# Substitutions in a nanobody modelled against a TetR family regulator

The target is a TetR family transcriptional regulator from Pseudomonadota: MEISDLLRHRIIKSRMAQRTEKADEAATDLWAQMAVQIISIVGEDGFNSLYARSVFLTQSAFPWLVAGLVSAQNDRQFLELKTSLEGQTPAEASAANSLLLITFTDILAALIGEQLTTNVLRSAWDIDAAGSLGEELINV

The starting nanobody, numbered sequentially rather than by an antibody scheme: QVQLQESGGGLVQAGGSLRLSCAASGSTSGILSMGWYRQAPGKQREFVAISLRGGTTEAGSVKGRFTISRDNAKNTVYLQMNSLEPEDTAVYYCNVANLFGGYWGQGTQVTVSA

Here is the predicted structure of the unmutated complex.
Amino acid sequence: MEISDLLRHRIIKSRMAQRTEKADEAATDLWAQMAVQIISIVGEDGFNSLYARSVFLTQSAFPWLVAGLVSAQNDRQFLELKTSLEGQTPAEASAANSLLLITFTDILAALIGEQLTTNVLRSAWDIDAAGSLGEELINV
Amino acid sequence: QVQLQESGGGLVQAGGSLRLSCAASGSTSGILSMGWYRQAPGKQREFVAISLRGGTTEAGSVKGRFTISRDNAKNTVYLQMNSLEPEDTAVYYCNVANLFGGYWGQGTQVTVSA
Repeated sequence: MEISDLLRHRIIKSRMAQRTEKADEAATDLWAQMAVQIISIVGEDGFNSLYARSVFLTQSAFPWLVAGLVSAQNDRQFLELKTSLEGQTPAEASAANSLLLITFTDILAALIGEQLTTNVLRSAWDIDAAGSLGEELINV
Repeated sequence: QVQLQESGGGLVQAGGSLRLSCAASGSTSGILSMGWYRQAPGKQREFVAISLRGGTTEAGSVKGRFTISRDNAKNTVYLQMNSLEPEDTAVYYCNVANLFGGYWGQGTQVTVSA
């Protein structure tokens, strides 16, 4: 049985759409929440390798996108991402971070499987505790 | 390698419509995004619209007038441009991204006369 990645992609788009006017803040919140759990699975070096690859791929569509490595010694993770998004219109910043998240999680899903990837996002972003967001995405 | 074939540009009077197409061929499995960008003379290339598998986004300046859509069976992205204005005059570029990189079309000219 194939597990569809469409739900994950729609979750990502929905989370970015909730805060389009503050796409830079939404991005740093979502990345910080997700990174905690993903680092526990693949390690900091693993996270940074996937992140760097995803930034490189996303730069094709959004060449202005810049992002630095995530480090346990850095109190302000994702600052370079936030700064690059701040310079853009809200719609373009939201689209860029949506593509970045989709790219990262597509690669992650290839490594750890779609189900675990989706569950990590739901847990990190507290979707199932709220219930309503997940039901909206499922009830098309 | 992904090859892109753009079409649909041309000359149109203000208020008119055009539909751009960009067909991707070659290694088309795993396409992450398909989108449209434009560059007017003397300006930087700017985002117009992008289609992601989870949804679409149009730039604020064209929202309501331009609609991006995608035919996944043909690996083709469309840009329906309605209510065209002279400020929309530009070369329109297709971009496609997959897990191996990004690819750009050669561009198609759209000219909107007053």

All structures and binding effects here are computed, and none is measured.

## The three CDRs and the target's helices

Step 1 changes the starting binder, the current lead, by S to F at position 33, T to P at 56 and N to G at 95. These substitutions seem strongly unfavorable to predicted binding. In the lead, S33 rests on target L99, the T56 backbone hydrogen-bonds to target K13, and N95 hydrogen-bonds to target S60. The variant has no reliable pose, so the damage cannot be located.

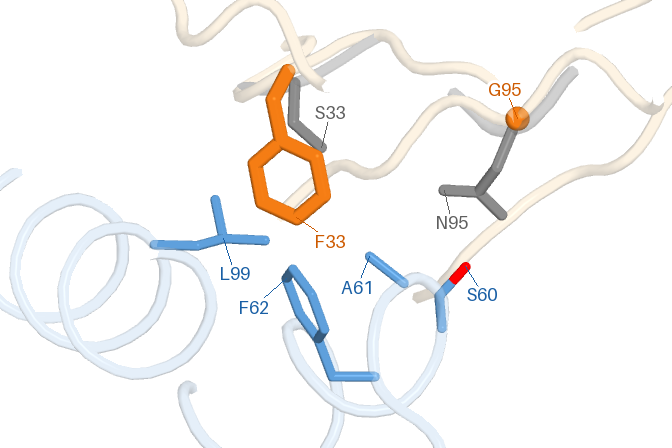
S to F at 33 and N to G at 95 are overlaid on the earlier pose near target S60, A61 and L99, with old side chains gray, new ones orange and target residues blue. In every panel, a dashed line is a polar contact in that particular model; the text follows the consensus of the predictions, so the two can differ.

Step 2 makes L to K at position 32 and S to W at 33, both in CDR1. Carrying them, the binder is predicted to bind far worse than the current lead. The original residues lie against target T103 and L99. Added charge and bulk may suit this patch poorly, though no dependable pose emerges to show it.

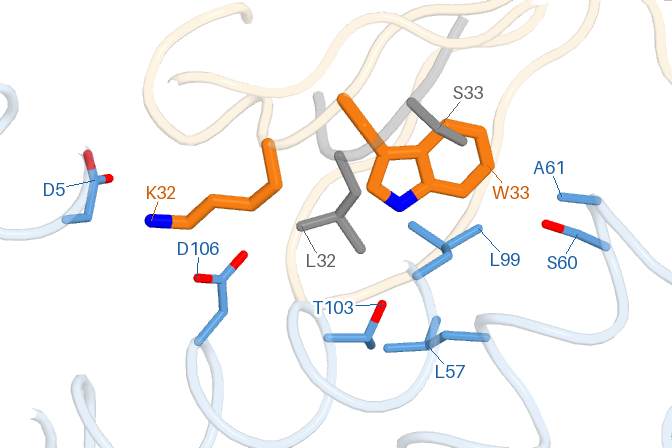
L to K at 32 and S to W at 33 appear with target L99, T103 and D106.

Step 3 pairs R to Y at position 53 with N to A at 98. Against the current lead, it likely loses heavily on predicted binding. Binder R53, in CDR2, forms a salt bridge with target D5 and packs against H9, while binder N98 only grazes target L57. The new pose is uncertain, but neutral tyrosine cannot supply that salt bridge.

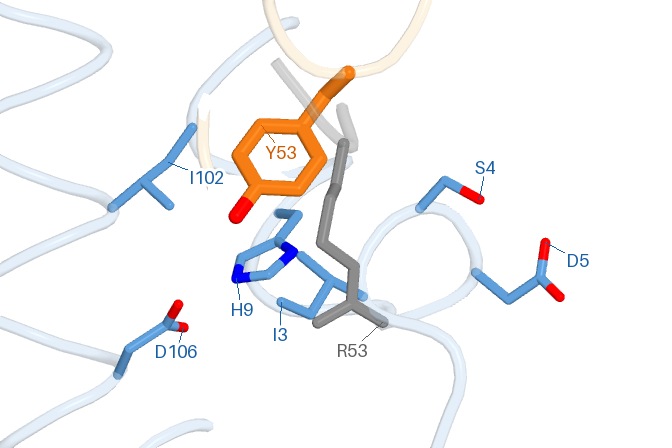
R to Y at 53 is shown with target D5, H9 and I102.

Step 4 introduces L to A at position 32, G to A at 54 and L to I at 99. Modelled engagement of the target wanes sharply. In the lead, binder L32 meets target T103, and G54 skims target H9, R10 and K13. Binder L99 touches target I107 and hydrogen-bonds through its backbone to target R53. With no trustworthy pose, none of these small changes can be singled out.

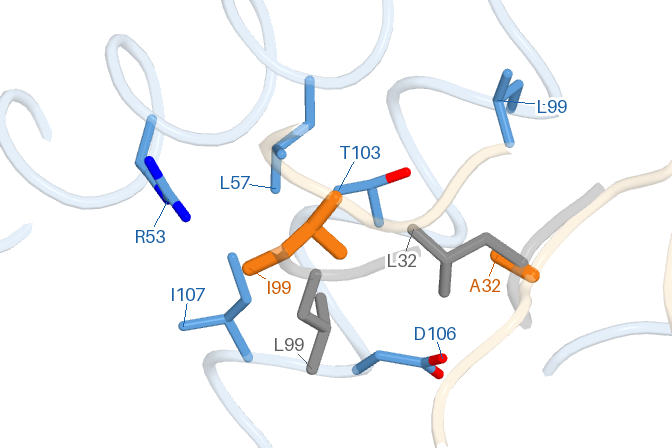
L to I at 99 and L to A at 32 are overlaid on the earlier pose near target R53, T103 and I107.

Step 5 makes L to Y at position 32 and T to Y at 57. The pair seems to hurt predicted binding badly. Binder Y32 contacts target L99 instead of T103, and binder S33 loses its hold on that leucine. Binder Y57 packs against target K13, A95 and S98, giving up the threonine's A91 contact and trading its hydrogen bond to K13 for one to S98. The rings find partners, but perhaps at the expense of the original fit.

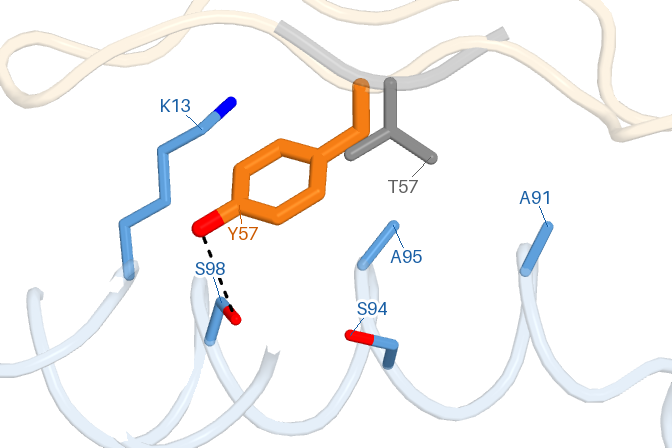
T to Y at 57 is shown among target K13, A91, A95 and S98.

In step 6, the binder bearing L to W at position 32 and R to L at 53 falls far short of the current lead in the predictions. The model cannot place it convincingly. Losing the charge that pairs with target D5 is a plausible cause, as is crowding at target T103.

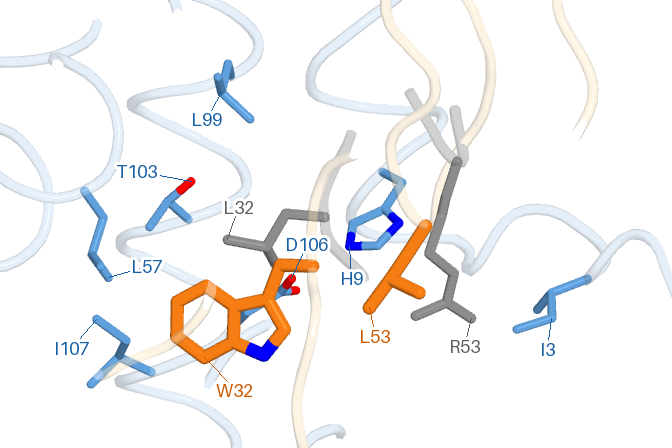
R to L at 53 and L to W at 32 appear with target H9, T103 and D106.

Step 7 puts N to F at position 95 and G to W at 101, both in CDR3. They seem highly unfavorable to modelled binding, and the pose is unresolved. Phenylalanine cannot reproduce the asparagine's hydrogen bond to target S60. Tryptophan also adds considerable bulk where glycine only brushes target L57.

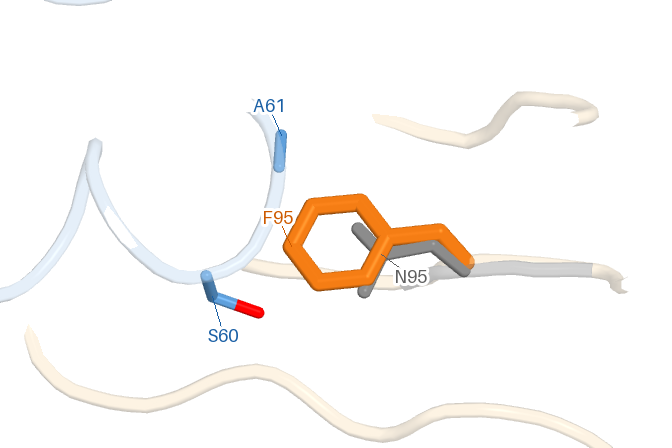
N to F at 95 is overlaid on the earlier pose beside target S60 and A61.

Step 8 changes CDR2 with I to M at position 50, L to W at 52 and R to S at 53. This binder is expected to bind much worse than the current lead. The original I50 meets target F62, and L52 nestles against target S98, L99 and I102. No firm pose results, but disturbed hydrophobic packing and the missing salt bridge to target D5 could both contribute.

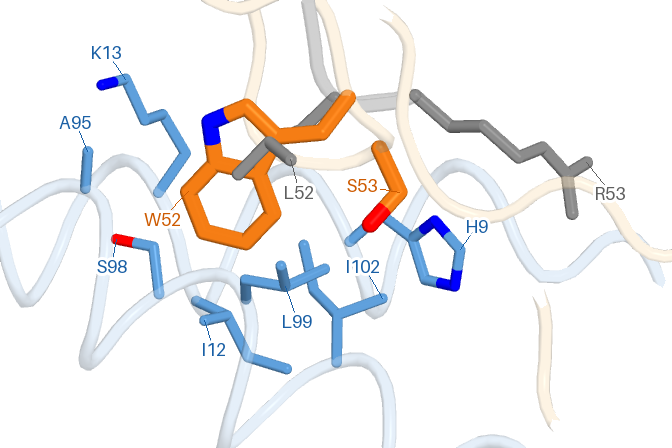
L to W at 52 and R to S at 53 are overlaid on the earlier pose near target H9, S98, L99 and I102.

## CDR3 and its neighbouring loops

Step 9 makes L to R at position 32 and N to K at 98. Against the current lead, it likely loses by a wide predicted margin. Binder R32 keeps the packing on target T103 and adds a hydrogen bond, while K98 finds no lasting partner. Meanwhile, binder N95 and L99 lose their hydrogen bonds to target S60 and R53. A loosened CDR3 may outweigh the gain in CDR1.

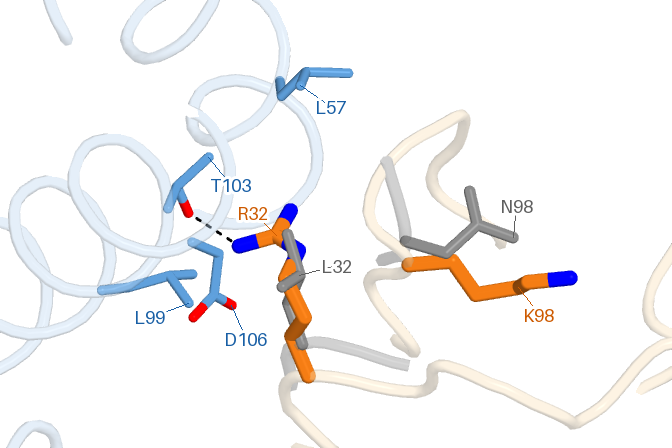
L to R at 32 and N to K at 98 appear with target L57 and T103.

With step 10, T to D at position 57 and L to M at 99, predicted engagement wanes. Binder D57 turns the hydrogen bond with target K13 into a salt bridge and keeps A95, but loses A91. Binder M99 retains the leucine's contacts and also reaches target D106, while N95 loses its bond to target S60. Burying a carboxylate beside alanine may cost more than the salt bridge returns.

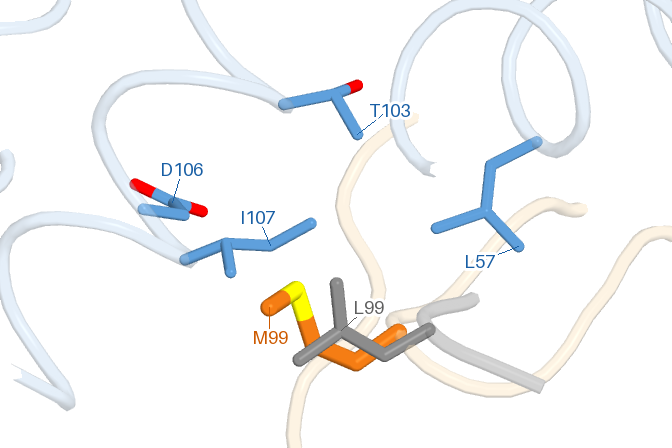
L to M at 99 is shown with target L57, D106 and I107.

Step 11 makes T to D at position 56 and N to D at 98. The pair seems to help predicted binding, and the variant becomes the current lead. The contacts do not explain why. Binder D56 lacks the earlier backbone hydrogen bond to target K13, D98 still only grazes target L57, and binder R53 leaves target H9. Longer-range attraction to basic target residues is one possibility.

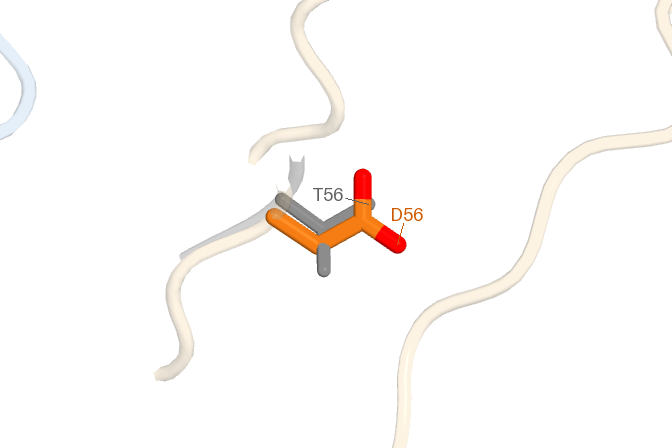
T to D at 56 is shown with no target residue close enough to draw.

In step 12, the binder bearing N to H at position 95 and L to R at 99 outperforms the current lead in the predictions and replaces it. Binder H95 packs against target A61, which the asparagine only skims in the outgoing lead. Binder R99 gives up the leucine's contacts with target R53, D106 and I107, and merely brushes L57 and S60.

Elsewhere, binder F47 gains target A91, binder R53 regains target H9, and the D56 backbone bonds to target K13. Binder L32 and S33 lose their packing, and Y37 loses its hydrogen bond to the target A61 backbone. The benefit may come from this wider resettling, and neither substitution can claim it alone.

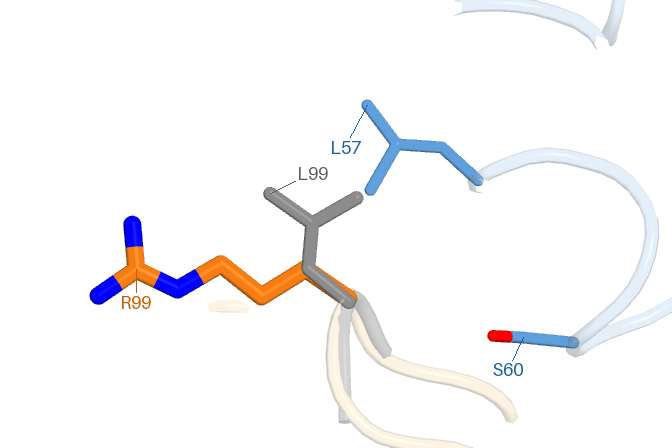
L to R at 99 is shown near target L57 and S60, with the old binder overlaid on the new pose.

## CDR2 and the target's N-terminal helix

Step 13 makes G to V at position 54, D back to T at 56 and T to I at 57. Together they seem favorable to predicted binding and are carried forward as the current lead. Binder V54 packs against target H9, R10 and K13, which glycine hardly reaches. Binder I57 adds target S94 to A91 and A95, while positions 56 and 57 both lose their hydrogen bonds to K13.

The pose shifts, bringing binder L32 onto target I102, T103 and D106. Binder F47, I50 and L52 lose target A91, F62 and L99, respectively. Branched hydrophobic side chains plausibly fill these helical surfaces well enough to repay the losses.

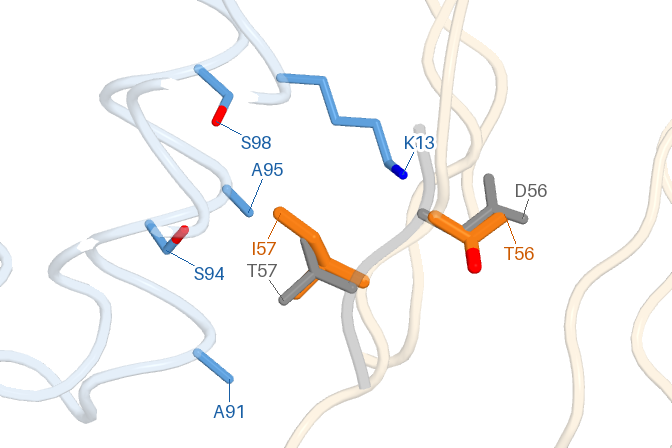
T to I at 57 and D to T at 56 appear with target K13, A91, S94 and A95.

Step 14 makes S to K at position 33 and G to D at 55. Carrying these, the binder is predicted to bind far worse than the current lead. The original residues only skim target L99 and K13, respectively, and the variant has no credible pose. Lysine may be unwelcome beside leucine, or the CDR2 turn may need glycine's flexibility.

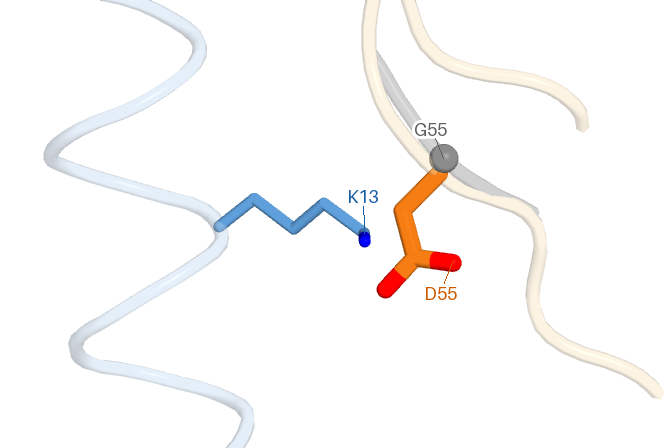
G to D at 55 is overlaid on the earlier pose beside target K13.

Step 15 combines L to R at position 32 with V to D at 54. Against the current lead, it likely loses badly on modelled binding, and its placement is uncertain. Both substitutions put charge where hydrophobic side chains pack, on target I102, T103 and D106 and on target H9, R10 and K13. Having opposite charges nearby does not appear to compensate.

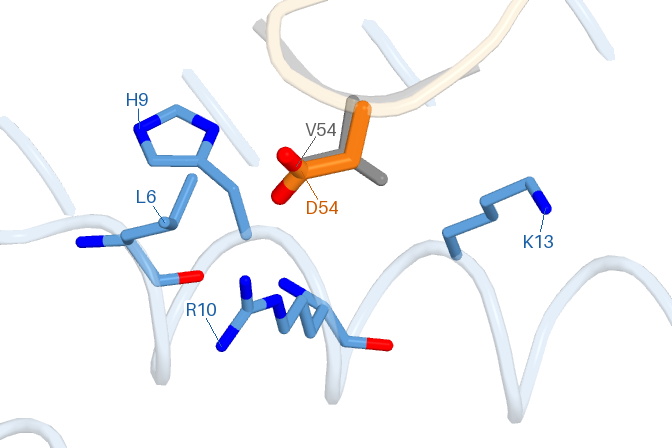
V to D at 54 is overlaid on the earlier pose near target H9, R10 and K13.

Step 16 makes R to Q at position 53 and F to L at 100. Predicted engagement wanes steeply. Binder Q53 touches target M1 in place of D5 and H9, and L100 loses the phenylalanine's faint contact with target R53 and L57. The pose moves, and binder L32 leaves its patch. Binder Y37 gains a hydrogen bond to target E92, and F47 and I50 recover target A91 and F62, but these apparently cannot replace the salt bridge and CDR1 packing.

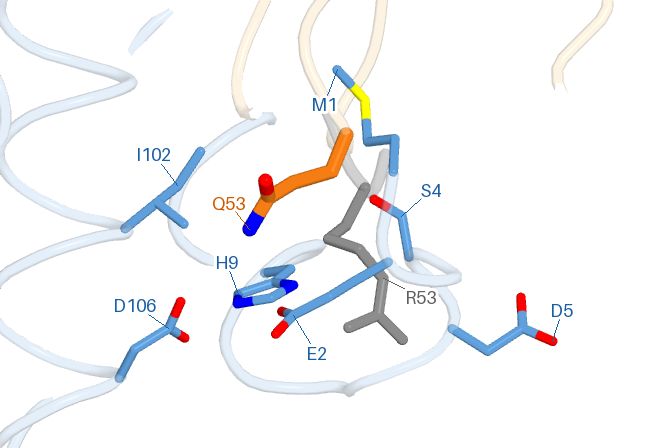
R to Q at 53 is shown with target M1, D5 and H9.

## What the target wants

The best design comes from step 13 and is predicted to bind far better than the start: QVQLQESGGGLVQAGGSLRLSCAASGSTSGILSMGWYRQAPGKQREFVAISLRVGTIEAGSVKGRFTISRDNAKNTVYLQMNSLEPEDTAVYYCHVADRFGGYWGQGTQVTVSA

It carries V54, I57, H95, D98 and R99. In its final, confidently modelled complex, binder H95 also hydrogen-bonds to target S60. Binder R99 packs against target D106 and I107 and forms a salt bridge with D106, contacts absent when it first appears.

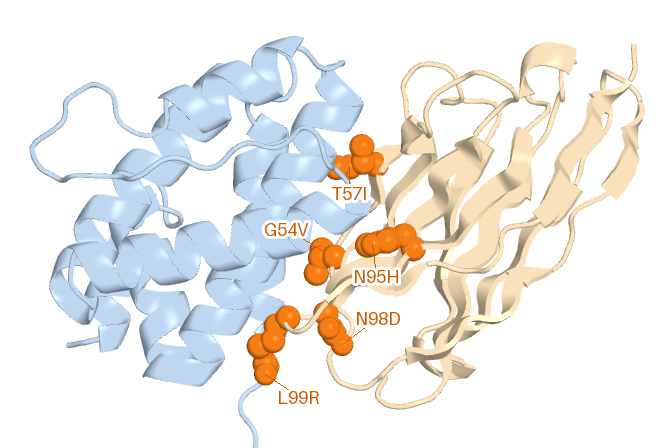
The final complex shows the target in pale blue and the binder in pale orange, with side chains that differ from the start as orange spheres.

The predictions favor medium-sized aliphatic side chains on the target's helices: binder L32 and L52 around target I102, V54 against target H9, R10 and K13, and I57 over target A91, S94 and A95. Aromatic framework residues complete the surface, with Y37 on target A61 and F47 on target F62, E92 and A95. The favored polar anchors are arginines at binder positions 53 and 99, facing target D5 and D106, and a histidine at 95 that can both pack and hydrogen-bond. Binder D98 is retained without a clear contact role.

The predictions argue against replacing binder L32 or R53, enlarging S33, or putting aspartate at 54, 55 or 57. Every variant that adds tryptophan, tyrosine or phenylalanine also fares much worse. Since each step changes several residues, these preferences are inferred from combinations.